# Reading an antibody interface with a STAS/SEC14 domain-containing protein

Target, a STAS/SEC14 domain-containing protein from Paenibacillaceae: MFKIEYFPAKNRVVCTVESITMDEVSSYQKEYTEAMKKVKPGFTGLTDLSKGKLFTQEVAVALAPLGEMSVEKGLTKWAYYTGSAVSKMQMKRMFGDIVVSFEKLEDAEAYLNS

Starting antibody Fv: VH: QVQLQESGPGLVKPSETLSLTCTVSGFPIIFYGIHWVRQAPGKGLEWLGVIQASGKTNYNTPFTSRLTISVDTSKNQFSLKLSSVTAADTAVYYCARGYVLALDHWGQGTLVTVSS VL: EIVLTQSPDFQSVTPKEKVTITCRASQSVFFALHWYQQKPDQSPKLLIKHAKTRQSGIPSRFSGSGSGTDFTLTINSLEAEDAATYYCQQGLEYPVTFGQGTKLEIK

The site comprised a helical stretch of the target from Gln57 to Val71, the loop residues Leu75 and Thr76, and a segment from Phe95 to Ile98. Numbering runs sequentially along each chain; antibody residues carry the label VH or VL, and unlabelled residues belong to the target. All structures and binding effects described here were predicted by a model, not measured in experiments.

In the starting design, VH Phe31 lay against Val71, Leu75 and Thr76, with VH Tyr32 also on Val71. VH Tyr99 covered Gly67 and Glu68, and VH Val100 met Ala64. VL Phe30 spanned Gln57, Glu58 and Val61, flanked by VL Leu92 on Gln57 and VL Ala32 on Val61. VL His50 rested on Pro65 and hydrogen-bonded to Glu68, while salt bridges joined VL Lys49 to Glu68 and VH Lys56 to Asp97.

## The helical face and Asp97

Round 1 combined VH Lys56→Ser/VL Phe30→Leu, and the variant was expected to be a weaker binder than the start. In CDR-H2, serine replaced the salt bridge to Asp97 with a hydrogen bond and removed a positive charge from near the target's Lys92. In CDR-L1, leucine still reached Gln57 and Glu58 but missed Val61. Losing either the charge pair or the nonpolar contact could have been responsible.

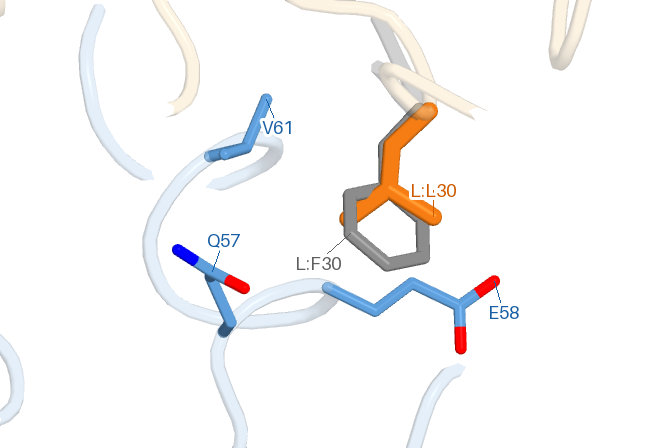
VL Phe30→Leu beside Gln57, Glu58 and Val61, with the old side chain in gray, the new one in orange and target residues in blue. The close-ups each come from a single predicted structure, whose polar contacts are dashed; the discussion ignores those that don't recur across predictions.

Round 2 tried VH Tyr99→Asp/VL Phe30→Glu, a pair expected to make a much weaker binder than the start. The model could not place the variant reliably, so its contacts were unknown. Both swaps put a carboxylate where an aromatic ring had lain against a target glutamate, Glu68 for VH and Glu58 for VL. Charge repulsion and lost packing were plausible causes, though neither swap could be singled out.

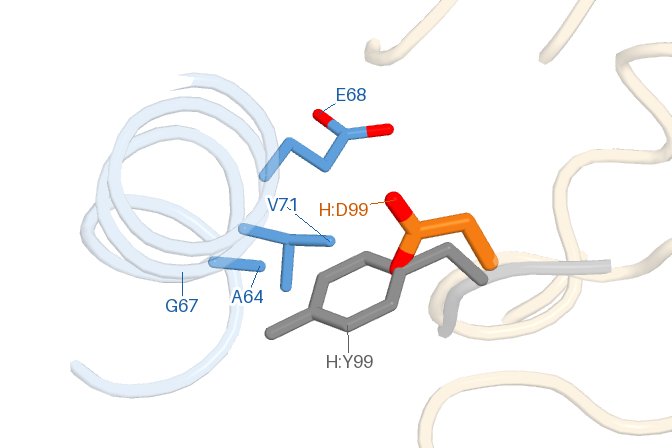
VH Tyr99→Asp, overlaid on the earlier design's pose, with target Ala64, Gly67, Glu68 and Val71.

With VL Ala32→Leu in round 3, the antibody was expected to be a far weaker binder than the start. The methyl group of this CDR-L1 alanine had sat directly against Val61, and no dependable bound arrangement emerged for leucine. A nonpolar side chain suits valine chemically, so the likely problem was a lack of room.

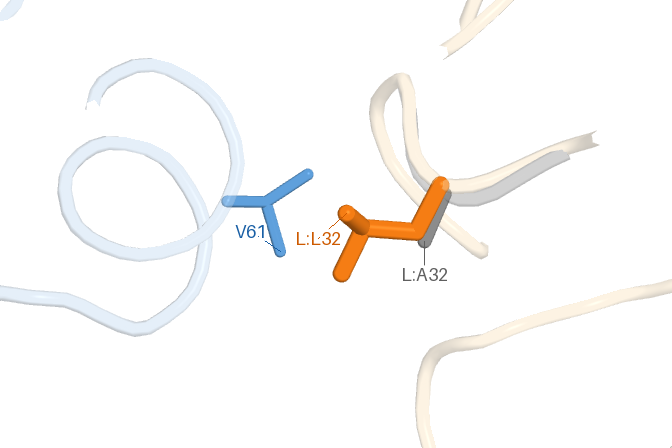
VL Ala32→Leu next to target Val61, superimposed on the earlier design's pose.

Round 4 made the single swap VL Phe30→Arg. A much weaker binder was expected, and the start remained the best design so far. Arginine might seem a natural partner for Glu58, but the predicted complex was too uncertain to show any pairing. Its flexible, charged side chain was probably a poor substitute for a flat ring lying across Gln57, Glu58 and Val61.

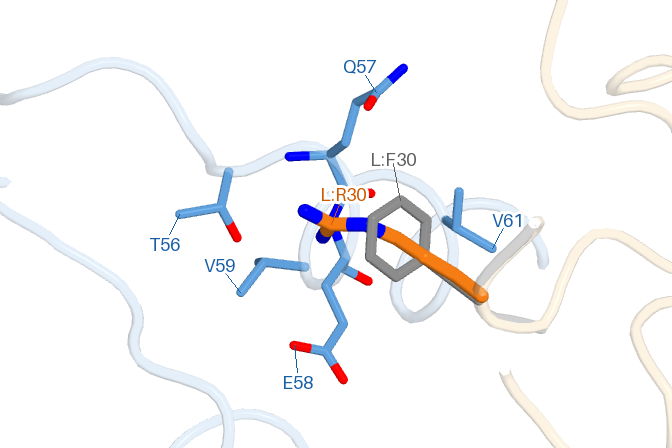
VL Phe30→Arg, laid onto the earlier design's pose, with target Thr56, Gln57, Glu58, Val59 and Val61.

## CDR-H1 and the light-chain loops

Round 5 introduced VH Gly33→Phe, which was expected to give a stronger binder and was carried forward. Glycine had made no steady contact, whereas the new ring settled against Ile98. Nearby, VH Gln52 gained a hydrogen bond to the backbone of Asp97, and VH Ser54 came to lie against that residue. VH Lys56 lost its packing with Asp97, as did VL Ala32 with Val61. Covering the hydrophobic isoleucine, together with the new CDR-H2 contacts, apparently outweighed those losses.

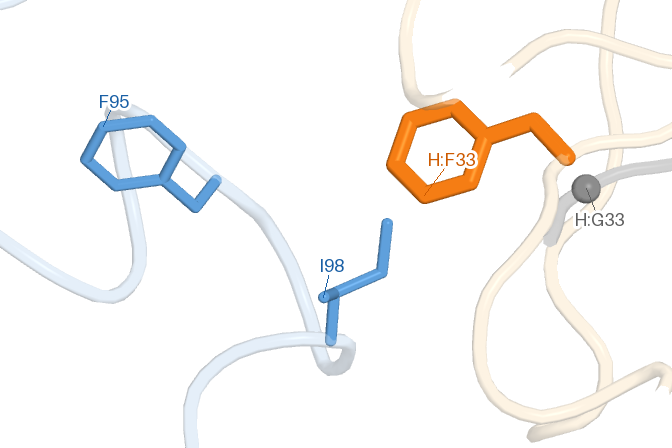
VH Gly33→Phe with target Phe95 and Ile98.

In round 6, VL Phe30→Pro was expected to yield a far weaker binder than the best design so far. Proline only grazed Glu58 and gave up Gln57 and Val61. Its compact ring folds back onto the backbone, so it probably lacked the reach of phenylalanine, and it may also have constrained the loop.

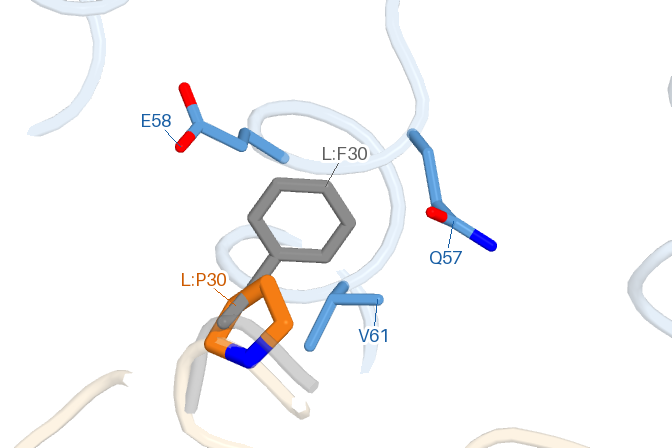
VL Phe30→Pro facing target Gln57, Glu58 and Val61.

Round 7 tested VL His50→Glu, and the expectation was a much weaker binder. This CDR-L2 histidine had offered a ring to Pro65 and a hydrogen bond to Glu68. The variant could not be positioned with confidence, but a reasonable inference was that glutamate removed the ring contact and set a negative charge against Glu68.

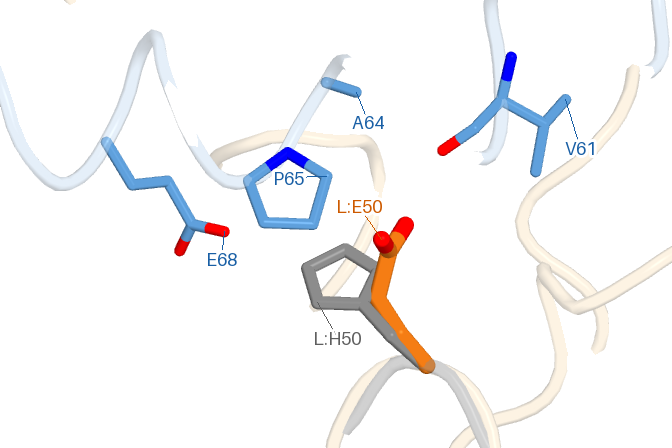
VL His50→Glu, overlaid on the earlier design's pose, with target Val61, Ala64, Pro65 and Glu68.

## CDR-H3 between Ala64 and Ile98

The swap in round 8 was VH Val100→Ala, expected to produce a weaker binder. In the best design so far, valine only brushed Ile98; alanine instead brushed Ala64. The light chain's contacts changed too: VL Ala32 regained Val61, but VL Phe30 lost it, and VL His50 lost its hydrogen bond to Glu68. The smaller side chain may have left a gap and let the antibody sit differently.

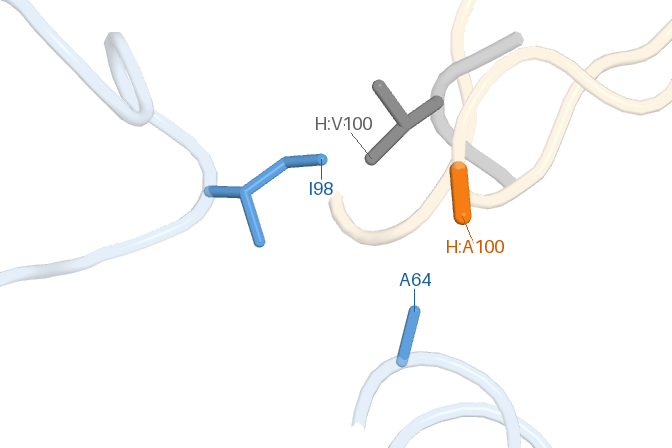
VH Val100→Ala with target Ala64 and Ile98.

Round 9 tried VH Val100→Leu. This variant was expected to be a stronger binder and became the best design so far. Where valine had made only glancing contact with Ile98, leucine nestled against both Phe95 and Ile98. Its extra carbon and more distant branch point probably supplied the reach needed for this hydrophobic patch.

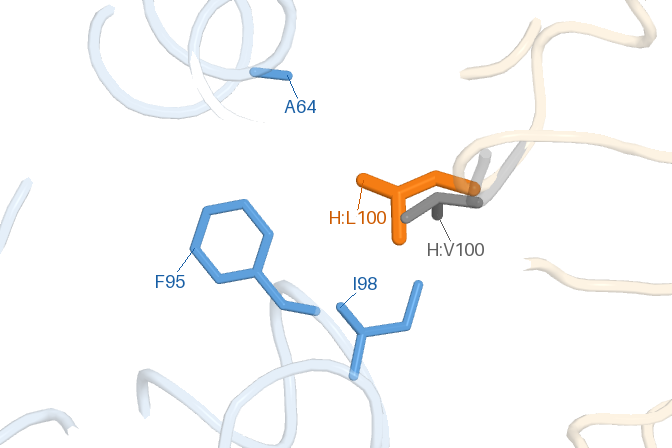
VH Val100→Leu among target Ala64, Phe95 and Ile98.

## Around Val61 and the target's loops

Round 10 brought VL Phe31→Thr, which was expected to make a stronger binder and was kept. Both the old and new side chains at this CDR-L1 position merely skimmed Val61, while VH Tyr99 and VH Leu100 lost packing against Ile98. The contacts did not explain the improvement.

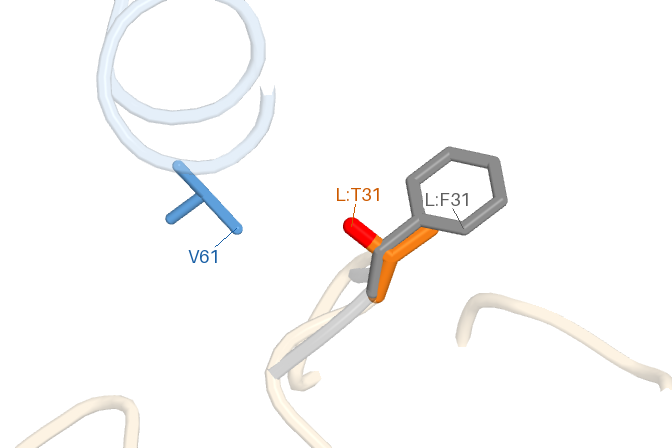
VL Phe31→Thr near target Val61.

After VH Gln52→Lys in round 11, the design was expected to be a weaker binder. Lysine lay against Asp97 but formed no salt bridge, and the glutamine's hydrogen bond to that residue's backbone disappeared. VH Leu100 also traded Phe95 for Ile98. A well-placed neutral amide thus seemed more useful here than an opposite charge that was simply nearby.

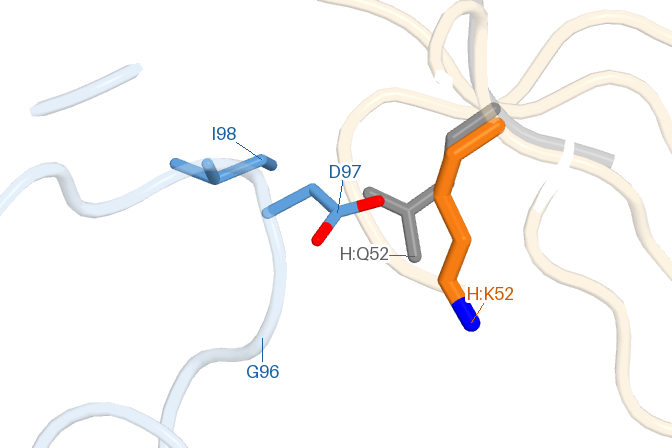
VH Gln52→Lys beside target Gly96, Asp97 and Ile98.

Round 12 made the swap VH Phe31→Ser, with a far weaker binder expected. The CDR-H1 ring had bridged Val71, Leu75 and Thr76, whereas serine scarcely reached Val71. VH Phe33 also came off Ile98. Elsewhere, VH Gln52 and VH Ser54 rearranged their contacts with Asp97, and VH Tyr99 gained a hydrogen bond to the backbone of Gly67. These adjustments apparently could not compensate for uncovering a largely nonpolar surface.

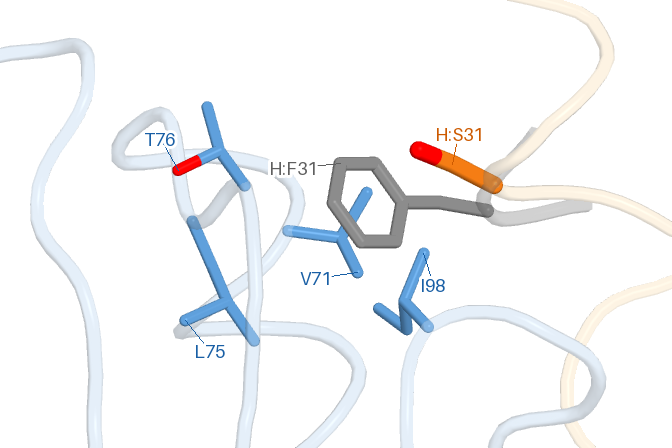
VH Phe31→Ser with target Val71, Leu75, Thr76 and Ile98.

## The heavy-chain loops around Phe95, Glu68 and Val71

In round 13, VH Leu100→Ala was expected to give a weaker binder than the best design so far. Alanine lost the contact with Phe95 and only grazed Ala64, although VH Phe33 picked up Phe95 and VH Tyr99 hydrogen-bonded to the backbone of Glu68. Together with rounds 8 and 9, this put leucine ahead of valine and valine ahead of alanine, consistent with a space that rewarded nonpolar reach.

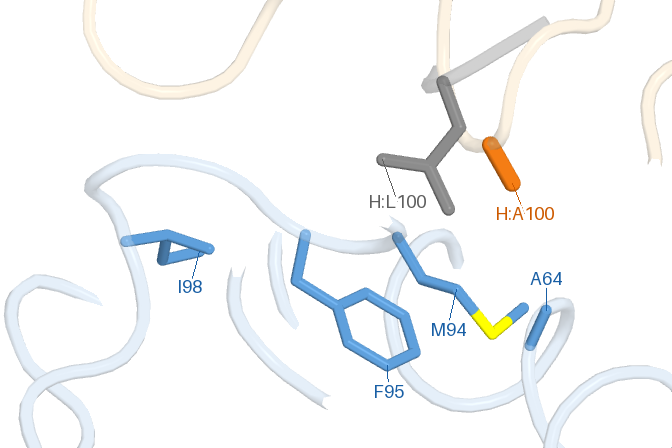
VH Leu100→Ala among target Ala64, Met94, Phe95 and Ile98.

Round 14 paired VH Leu103→Ile/VH Asp104→Ser. The result was expected to be a stronger binder, and both CDR-H3 swaps were carried forward. VH Asp104 had held a negative charge close to Glu68, and serine removed it without forming a steady contact of its own. Neither leucine nor isoleucine at VH position 103 consistently touched the target. Relief of repulsion was a plausible explanation, but neither swap was tested alone.

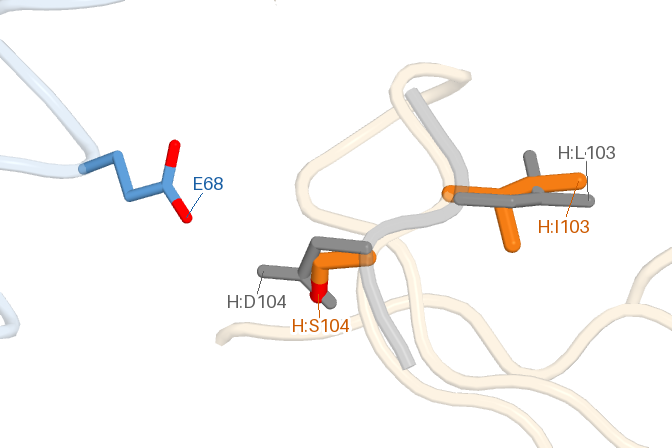
VH Leu103→Ile/VH Asp104→Ser with target Glu68.

With VH Tyr99→Phe in round 15, the antibody was expected to be about as strong a binder as before, and tyrosine stayed. Phenylalanine covered Gly67 and Glu68 just as tyrosine had. This suggested that the ring did the work and the hydroxyl added little.

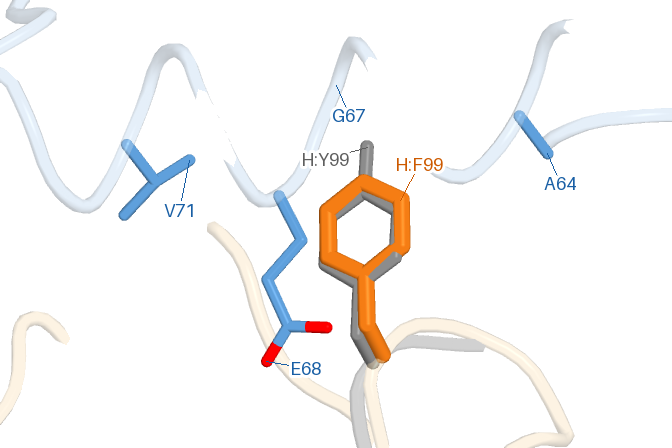
VH Tyr99→Phe beside target Ala64, Gly67, Glu68 and Val71.

Round 16 combined VH Phe31→Ile/VH Ser54→Thr, and the variant was expected to be a much weaker binder than the best design so far. Isoleucine kept Val71 and reached Ile98 but left Leu75 and Thr76. Threonine only skimmed Asp97, where serine had both packed and hydrogen-bonded. VH Phe33 also lost Ile98, VH Gln52 lost its hydrogen bond to the Asp97 backbone, and VL Leu92 lost Gln57. Both new side chains branch close to the backbone and may have fitted awkwardly, but their effects could not be separated.

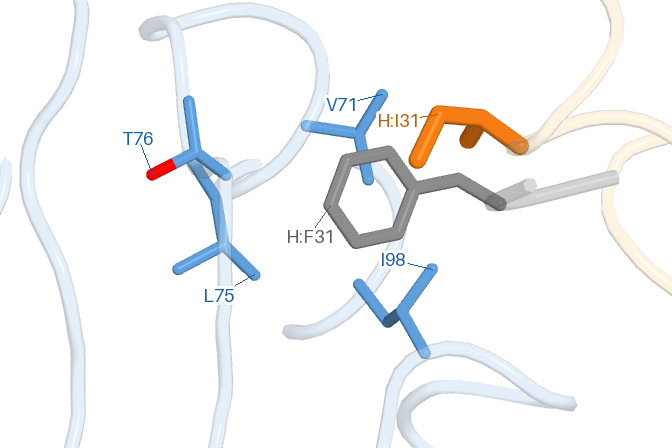
VH Phe31→Ile with target Val71, Leu75, Thr76 and Ile98.

## The interface as a whole

The best design overall came from round 14 and was expected to be a far stronger binder than the start. It carried VH Gly33→Phe/VH Val100→Leu/VH Leu103→Ile/VH Asp104→Ser/VL Phe31→Thr, and its interface was predicted with confidence.

Its sequence: VH: QVQLQESGPGLVKPSETLSLTCTVSGFPIIFYFIHWVRQAPGKGLEWLGVIQASGKTNYNTPFTSRLTISVDTSKNQFSLKLSSVTAADTAVYYCARGYLLAISHWGQGTLVTVSS VL: EIVLTQSPDFQSVTPKEKVTITCRASQSVFTALHWYQQKPDQSPKLLIKHAKTRQSGIPSRFSGSGSGTDFTLTINSLEAEDAATYYCQQGLEYPVTFGQGTKLEIK

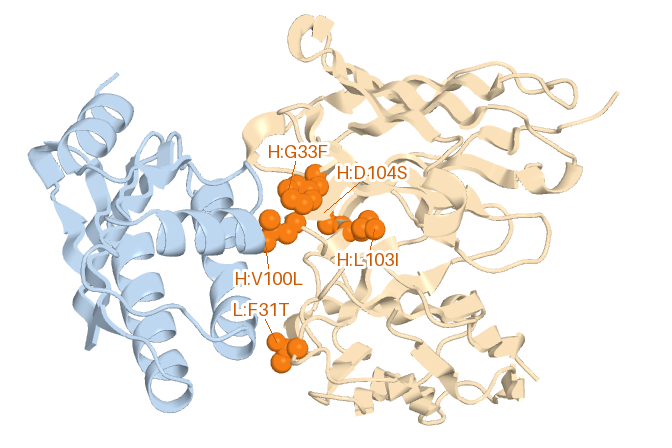
The whole final complex, with the target in pale blue, the antibody in pale orange and the side chains that differ from the start as orange spheres.

The predictions favored broad aromatic coverage of this target: VL Phe30 across Gln57, Glu58 and Val61, VH Phe31 across Val71, Leu75 and Thr76, and either tyrosine or phenylalanine at VH position 99 over Gly67 and Glu68. At the hydrophobic patch of Phe95 and Ile98, they preferred the nonpolar reach of VH Phe33 and VH Leu100. Asp97 was served by neutral hydrogen-bonding partners, VH Gln52 and VH Ser54, and Pro65 by the ring of VL His50. Threonine was preferred to phenylalanine at VL position 31, for reasons the contacts left open.

The predictions disfavored replacing the rings of VL Phe30 or VH Phe31, putting a bulky leucine at VL position 32, shortening VH Leu100, and exchanging VH Gln52 for lysine. They also pointed away from acidic side chains near Glu58 and Glu68, although much of that evidence came from paired swaps.